# Mutating a helical minibinder against a streptococcal DUF5085 protein

The target is a DUF5085 family protein from Streptococcus, or possibly one domain of it: MIEKAIIKQTHLVKKTVRIEADQLPALFEYTEYLPFEFGIYKDGPTFFEITPSQYQEEKQTYDVYIPINTEVASTDDFTYVPSLEIKGVRKRVPFEEELDEHLNSMKDYMREEGLAIPDKLFLIITPVYGQLFADIIIPEEN

The starting design is a minibinder of 63 residues: SLTELWIELFLSKYPSYKELYEKNPKKIEELAEKVLKKHPNMEEFFKELKKVLAEEFGFEPDN

Here is the predicted structure of the unmutated complex.
């Protein structure tokens, strides 16, 4: 189901990584472990920000946002982000295959609604009963 | 790289390996990359990387 949504999160750390597409599971595992290494707690699901126009590149850049339980100082490793608000179009799908068909249907919905389509999307990856699901969010431009 | 990020986590948990890494960064990155591709699970990666470093360098940390 494609729907309009507003996602709000406070207290995040941001890190930019450039990886091959088949390394995404290892990146997700890293984001689940990282807060414990610094003695802080994850306070929500990880957000992956992606630029779809890089699809054909060997490596893709991910801006990773990890919700945490408190404010922290930015370091050389991470940028503290006080809040993240994403207003846009959302579709929840099983995280098991390529997203192209889902993205095309979401873009069609946005065109019908008169919304501009940015070169940006977010993925929120959540485990549910041992299976991974992704919320695909295409933000509206502000 | 993602491999470097996983090495940083490894070194944070097992700091006795820091000097070995500083002296052999490229070789350890090559070894760690192969381990990560086969074991993208944190516990298995740590276990296998310790094994591979012992085999390659004869390294046996105190603790």
């Amino acid at each position: 189901m494609i729907e309009k949504a507003i996602i709000k999160q406070t207290h995040l750390v941001k890190k930019t990584v450039r990886i091959e597409a088949d390394q995404l599971p290892a990146l997700f595992e890293y984001t689940e472990y990282l807060p414990f290494e610094f003695g802080i707690y994850k306070d929500g699901p990880t957000f992956f920000e992606i630029t779809p126009s890089q699809y054909q590149e060997e490596k893709q850049t991910y801006d990773v946002y990890i919700p945490i339980n408190t404010e922290v100082a930015s370091t050389d490793d991470f940028t503290y982000v006080p809040s993240l608000e994403i207003k846009g179009v959302r579709k929840r799908v099983p995280f098991e295959e390529e997203l192209d068909e889902h993205l095309n249907s979401m873009k069609d919905y946005m065109r019908e609604e008169g919304l501009a389509i940015p070169d940006k999307l977010f993925l929120i990856i959540t485990p549910v009963y041992g299976q991974l699901f992704a919320d695909i969010i295409i933000p509206e431009e502000n | 790289s993602l491999t470097e990020l996983w090495i940083e986590l490894f070194l944070s948990k097992y700091p006795s390996y820091k000097e070995l890494y500083e002296k052999n960064p490229k070789k350890i990155e090559e070894l760690a990359e192969k381990v990560l591709k086969k074991h993208p699970n944190m516990e298995e990666f740590f276990k296998e990387l310790k094994k591979v470093l012992a085999e390659e360098f004869g390294f046996e940390p105190d603790n």

The site on the target is mostly helical. It presents the nonpolar A26, L27 and L34 and the aromatic Y30, Y33 and F38, with V17 and I19 on a neighboring strand. Its charged residues include K15 and the acidic E20, D22, E29, E37 and D77.

The binder meets this surface mainly through L2, L5, W6 and L9 of helix 1, joined by L36 of helix 3, the loop residue P40 and M42 of helix 4. Each mutant is made from the template, the best design so far, and compared with it. All structures and binding changes here are computed, not measured, and reflect how a structure prediction model judges each mutant's interface.

## M42->L

The mutant M42->L is expected to be a weaker binder. In the template, M42 lies against the target's E29 and Y33 and makes a backbone hydrogen bond to E29. With leucine, the binder cannot be placed reliably. Both residues are hydrophobic, so the difference may lie in the reach and flexibility of methionine's unbranched chain.

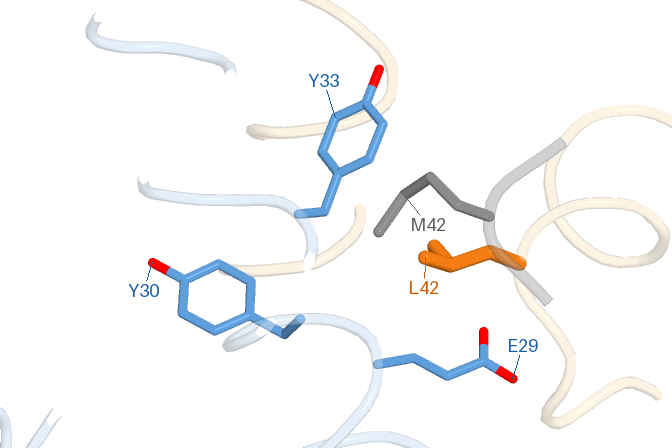
M42->L, with the old side chain in gray, the new one in orange, and target residues E29, Y30 and Y33 in blue. Only one of the repeated predictions is pictured each time, with dashes for its possible hydrogen bonds; the description keeps to bonds found in a majority of the models.

## M42->R/F46->I

A weaker binder is also expected from M42->R/F46->I, both in helix 4. Arginine could in principle pair with the target's E29, but no dependable complex emerges. F46 has no steady target contact in the template, though it may support the binder's fold. Either mutation could be responsible.

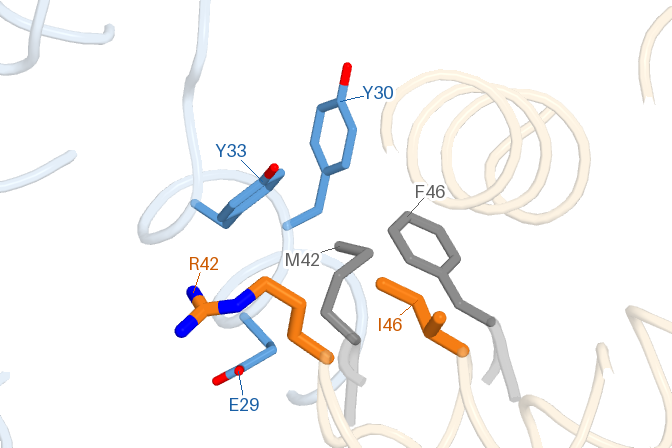
M42->R/F46->I beside target residues E29, Y30 and Y33.

## L2->R

With L2->R, the design is expected to bind more weakly. L2, at the start of helix 1, nestles among the target's I19, Q23, A26 and L27. The mutant's position on the target is uncertain, plausibly because this largely nonpolar patch cannot compensate for burying a charge.

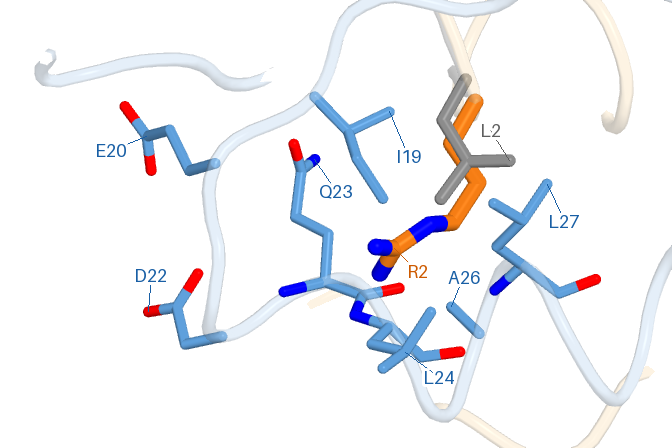
L2->R, overlaid on the template's pose, near target residues including I19, Q23, A26 and L27.

## W6->K

W6->K is predicted to weaken binding. The tryptophan rests on the target's A26, E29 and Y30 and donates a hydrogen bond to the backbone of A26. Lysine offers a charge complementary to E29 but lacks the broad ring, which may be why the mutant finds no clear binding position.

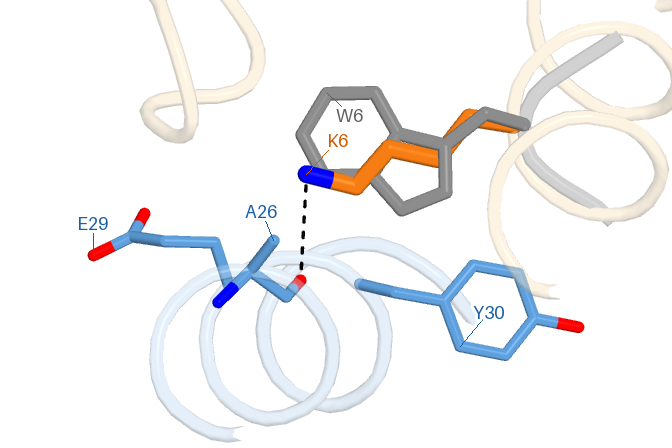
W6->K with target residues A26, E29 and Y30.

## W6->L

A nonpolar replacement, W6->L, is likewise expected to give a weaker binder. Again the complex is poorly defined. Taken with the lysine mutant, this suggests that hydrophobicity is not enough and that the size or shape of the indole matters.

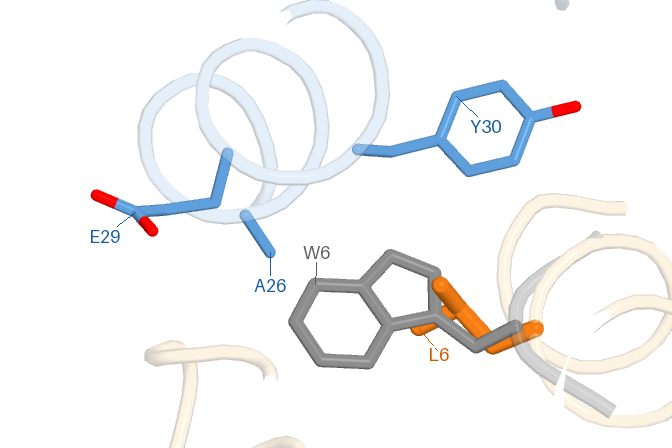
W6->L facing target residues A26, E29 and Y30.

## L9->N

The mutant L9->N is expected to bind about as well as the template, which is retained. L9 touches the target's Y30, Y33 and E37, whereas asparagine keeps only Y30. Elsewhere, binder S12 gains the target's P35, while L2 loses I19 and P40 loses A26. That a smaller, polar residue is tolerated suggests leucine contributes little here.

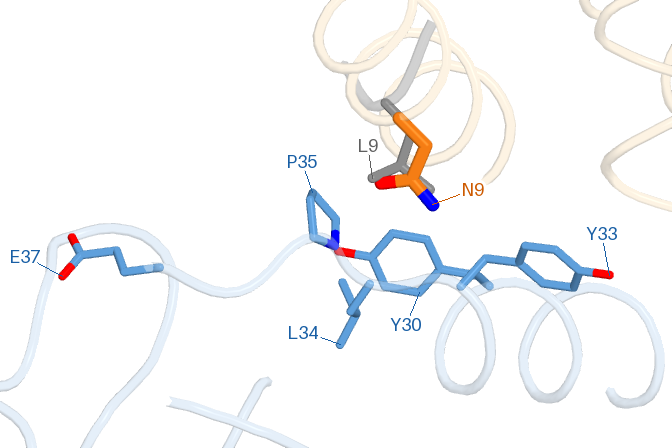
L9->N among target residues Y30, Y33, L34, P35 and E37.

## M42->E

For M42->E, the prediction is a weaker binder, with no trustworthy pose. The mutation puts a carboxylate where methionine meets the target's E29, so repulsion may contribute. Yet neutral and positive replacements also fare poorly, making lost methionine packing the simpler common explanation.

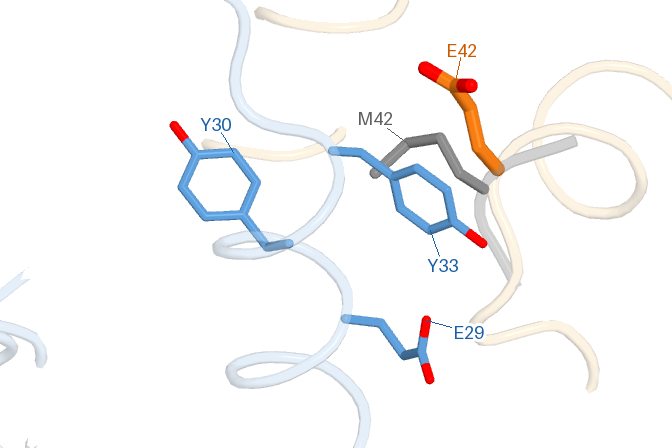
M42->E next to target residues E29, Y30 and Y33.

## L2->E

L2->E is expected to make a weaker binder. As with arginine, the arrangement of the two chains becomes uncertain. Since neither charge is tolerated, the patch around the target's I19 and L27 probably requires a hydrophobic partner.

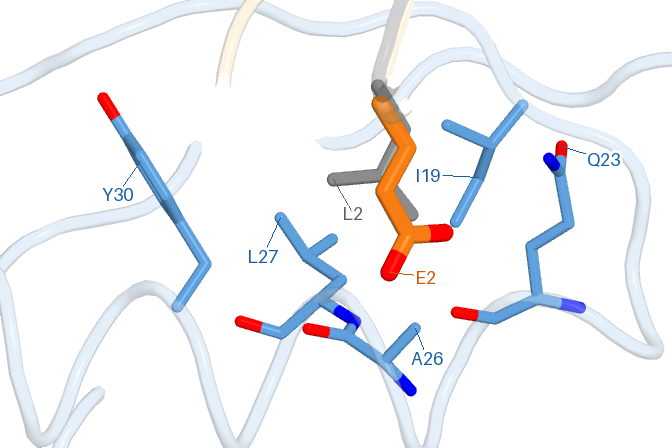
L2->E, superimposed on the template's pose, with target residues I19, Q23, A26, L27 and Y30.

## L5->E

Predicted binding is essentially unchanged by L5->E. Leucine lies against the target's K15 and Y30. Glutamate stays against Y30, hydrogen bonds to it and forms a salt bridge with K15, while nearby contacts shift a little. The new polar bonds may only repay the cost of stripping water from the carboxylate. The template keeps L5.

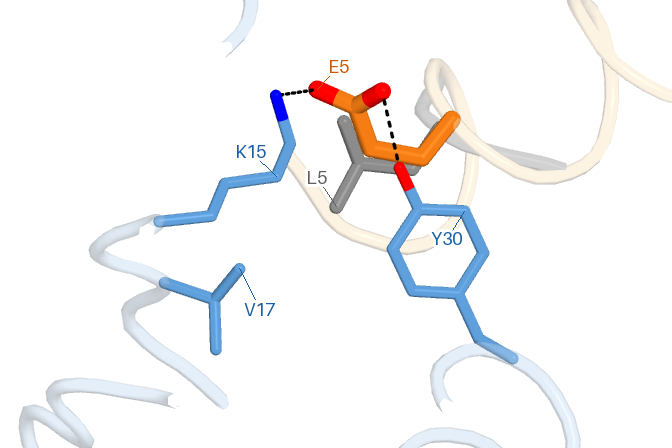
L5->E beside target residues K15, V17 and Y30.

## L2->I/W6->L

The double mutant L2->I/W6->L is expected to be a weaker binder. It alters two residues that share the target's A26, and it cannot be positioned with confidence. W6->L does this by itself, so little can be learned about isoleucine at position 2.

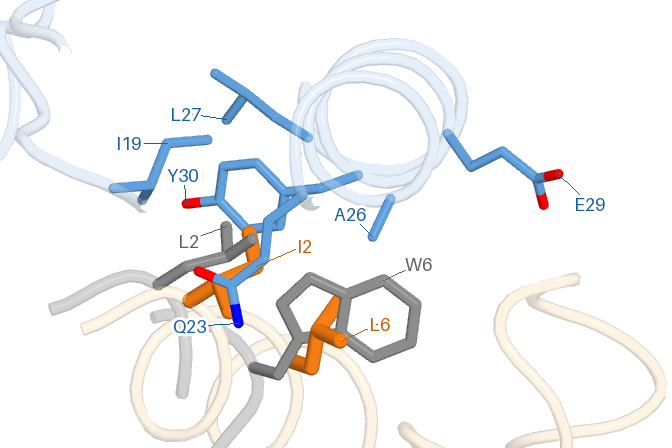
L2->I/W6->L with target residues I19, Q23, A26, L27, E29 and Y30.

## S12->R

The mutant S12->R is expected to be a stronger binder. Serine, farther along helix 1, only grazes the target's E37. Arginine is long enough to lie against that residue, form a salt bridge with its carboxylate and hydrogen bond to its backbone. Reach and complementary charge probably explain the gain, and this mutant becomes the template.

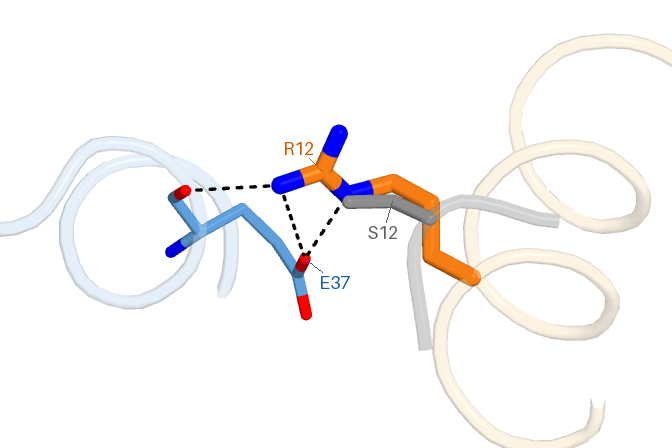
S12->R and target residue E37.

## L9->F

L9->F is predicted to strengthen binding further. In the current template, leucine touches the target's Y30 and E37. Phenylalanine keeps both and extends to Y33, L34 and F38, while binder L2 also reaches Y30. The ring appears to occupy an aromatic hollow that leucine underfills, which would explain why asparagine costs so little. F9 joins R12 in the template.

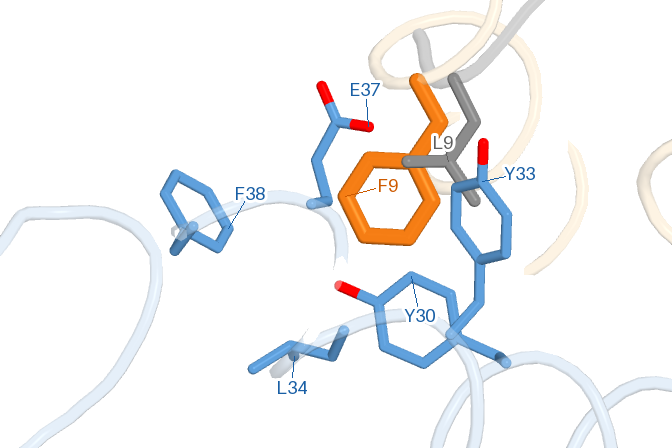
L9->F among target residues Y30, Y33, L34, E37 and F38.

## F9->M/N41->K

Together, F9->M/N41->K are expected to give a weaker binder. Methionine retains most of the ring's partners but loses the target's F38, and binder L2 slips from Y30. In the loop before helix 4, K41 forms a salt bridge with the target's E29, which asparagine hardly reaches. Binder E33 also approaches the like-charged E20 of the target. Lost packing may outweigh the new bridge, although the mutations are not tested separately.

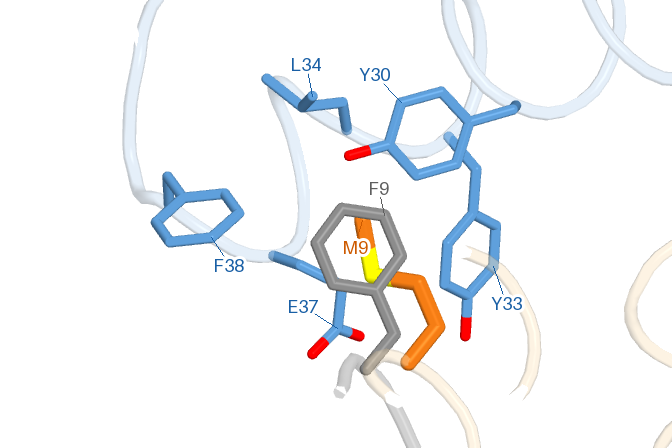
F9->M with target residues Y30, Y33, L34, E37 and F38.

## L2->F/W6->M

A much weaker binder is expected from L2->F/W6->M. The template's L2 now fits among the target's V17, I19, Q23, A26, L27 and Y30, with W6 alongside. Phenylalanine might crowd that space, and methionine cannot cover what tryptophan does. With no reliable structure for the mutant, both remain conjectures.

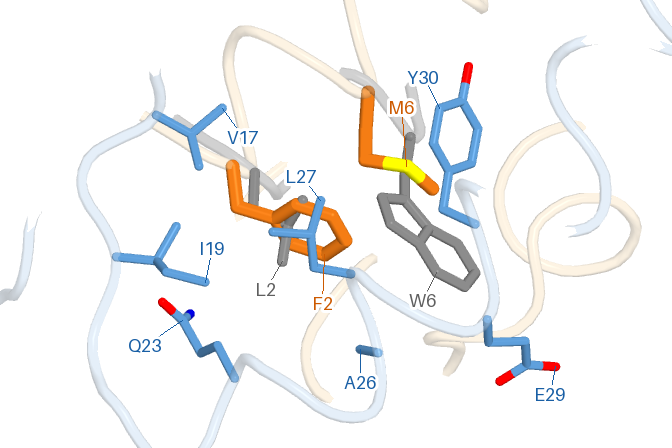
L2->F/W6->M near target residues including V17, I19, A26, E29 and Y30.

## L2->I/M42->P

L2->I/M42->P is expected to be a weaker binder. Isoleucine keeps the same target partners as leucine. Proline still touches the target's E29 and Y33 but, having no amide hydrogen, cannot donate a backbone hydrogen bond, and the bond to E29 disappears. Binder W6 shifts its packing from A26 to Y33, and near the target's E20, binder K37 gains a salt bridge while E33 brings a like charge. The missing hydrogen bond is a plausible cause, but it is not isolated.

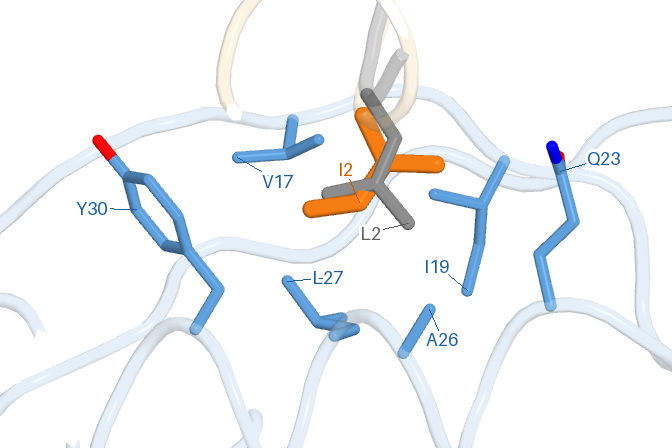
L2->I among target residues V17, I19, Q23, A26, L27 and Y30.

## F9->W/M42->W

With F9->W/M42->W, predicted binding is weaker. W42 preserves methionine's contacts and adds a hydrogen bond to the target's Y33. W9, despite its size, loses the target's L34 and F38, and binder L2, L5 and R12 each give up some packing. One reading is that the extra bulk keeps helix 1 from seating fully.

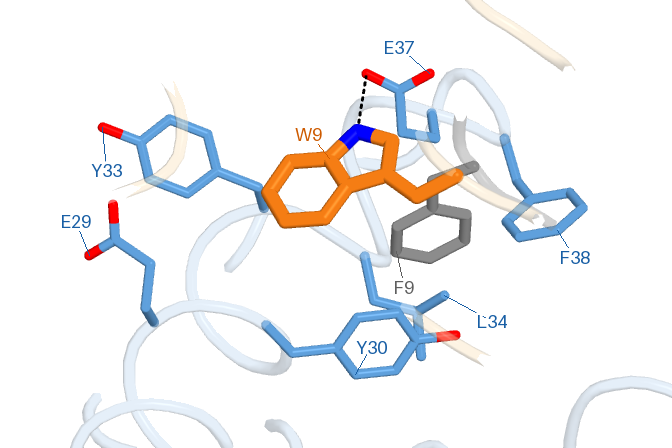
F9->W beside target residues including Y30, Y33, L34 and F38.

## F46->I

On its own, F46->I is expected to produce a far weaker binder. F46 only brushes the target's Y33, and isoleucine makes no lasting contact, so direct interactions do not explain so large a change. However, binder L2 and F9 both lose the target's Y30, and L5 loses V17. F46 may therefore brace the binder's interface from behind.

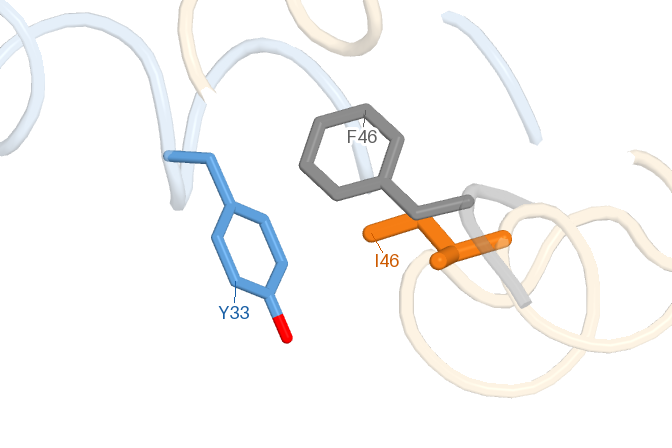
F46->I and target residue Y33.

## R12->L/N41->H

The mutant R12->L/N41->H is expected to be a much weaker binder, and its pose is unresolved. The template's R12 lies against the target's E37 and F38 and forms a salt bridge with E37 that leucine cannot make. N41 scarcely meets the target's E29. Losing arginine seems the likelier cause, though histidine may contribute.

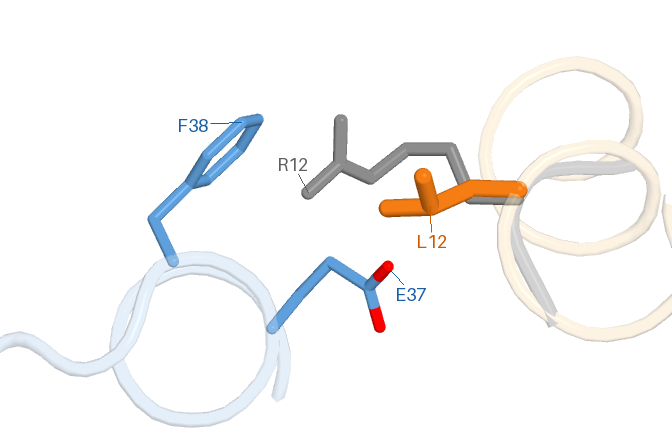
R12->L, overlaid on the template's pose, with target residues E37 and F38.

## E8->K/L36->M

E8->K/L36->M is expected to be a stronger binder. On helix 1, E8 sits near the like-charged D77 of the target, and lysine turns that encounter into a salt bridge. On helix 3, methionine keeps leucine's contact with the target's A26 and adds Q23. Binder K37 now pairs with the target's E20 and touches D22, although E33 also nears E20 and W6 loses its hydrogen bond to A26. Better charge matching and wider packing may both help, and both mutations are carried forward.

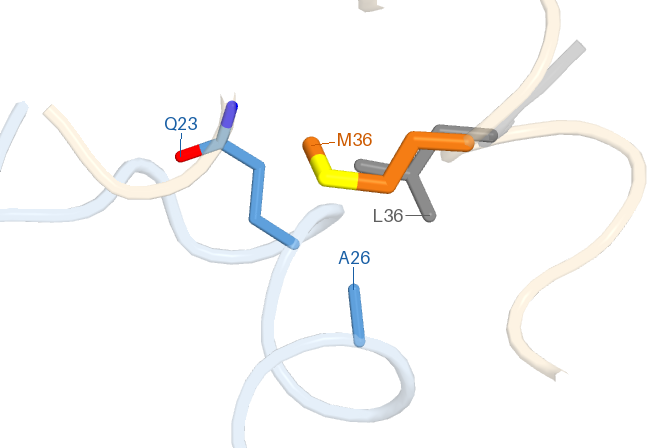
L36->M with target residues Q23 and A26.

## The resulting design

The best design overall carries E8->K/L9->F/S12->R/L36->M: SLTELWIKFFLRKYPSYKELYEKNPKKIEELAEKVMKKHPNMEEFFKELKKVLAEEFGFEPDN

It is expected to be a far stronger binder than the starting design, and its interface is predicted with confidence.

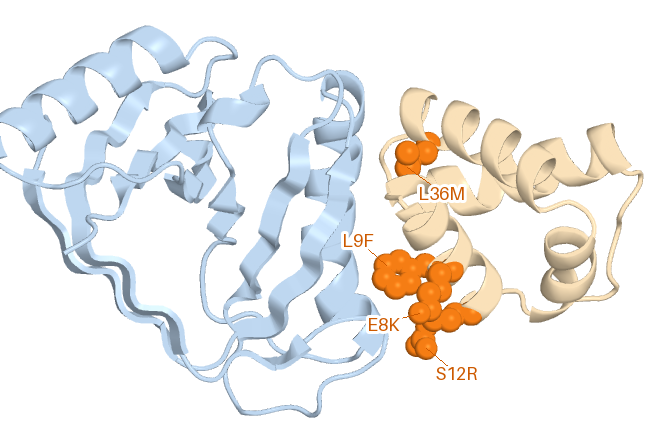
The final complex, with the target in pale blue, the binder in pale orange and the side chains of E8->K/L9->F/S12->R/L36->M as orange spheres.

## What this target wants from a binder

The predictions favor a hydrophobic helix face centered on the target's Y30. On the binder, this means leucine at position 2 against the I19 and L27 patch, tryptophan at 6 across A26 and E29, and phenylalanine at 9 reaching L34 and F38. Position 5 accepts leucine or glutamate. Methionine at 42 supplies packing and a backbone hydrogen bond to the target's E29, methionine at 36 covers Q23 and A26, and phenylalanine at 46 appears to support the whole arrangement.

Around this core, the predictions favor long, basic side chains facing the target's acids: binder R12 with E37 and, less directly tested, K8 with D77 and K37 with E20 and D22. An added salt bridge does not guarantee a gain, as the mutants carrying E5 and K41 show. The changes to avoid, on this computed evidence, are a charge at position 2, the tested replacements of W6 and M42, and the loss of the ring at 46, however little it seems to touch the target.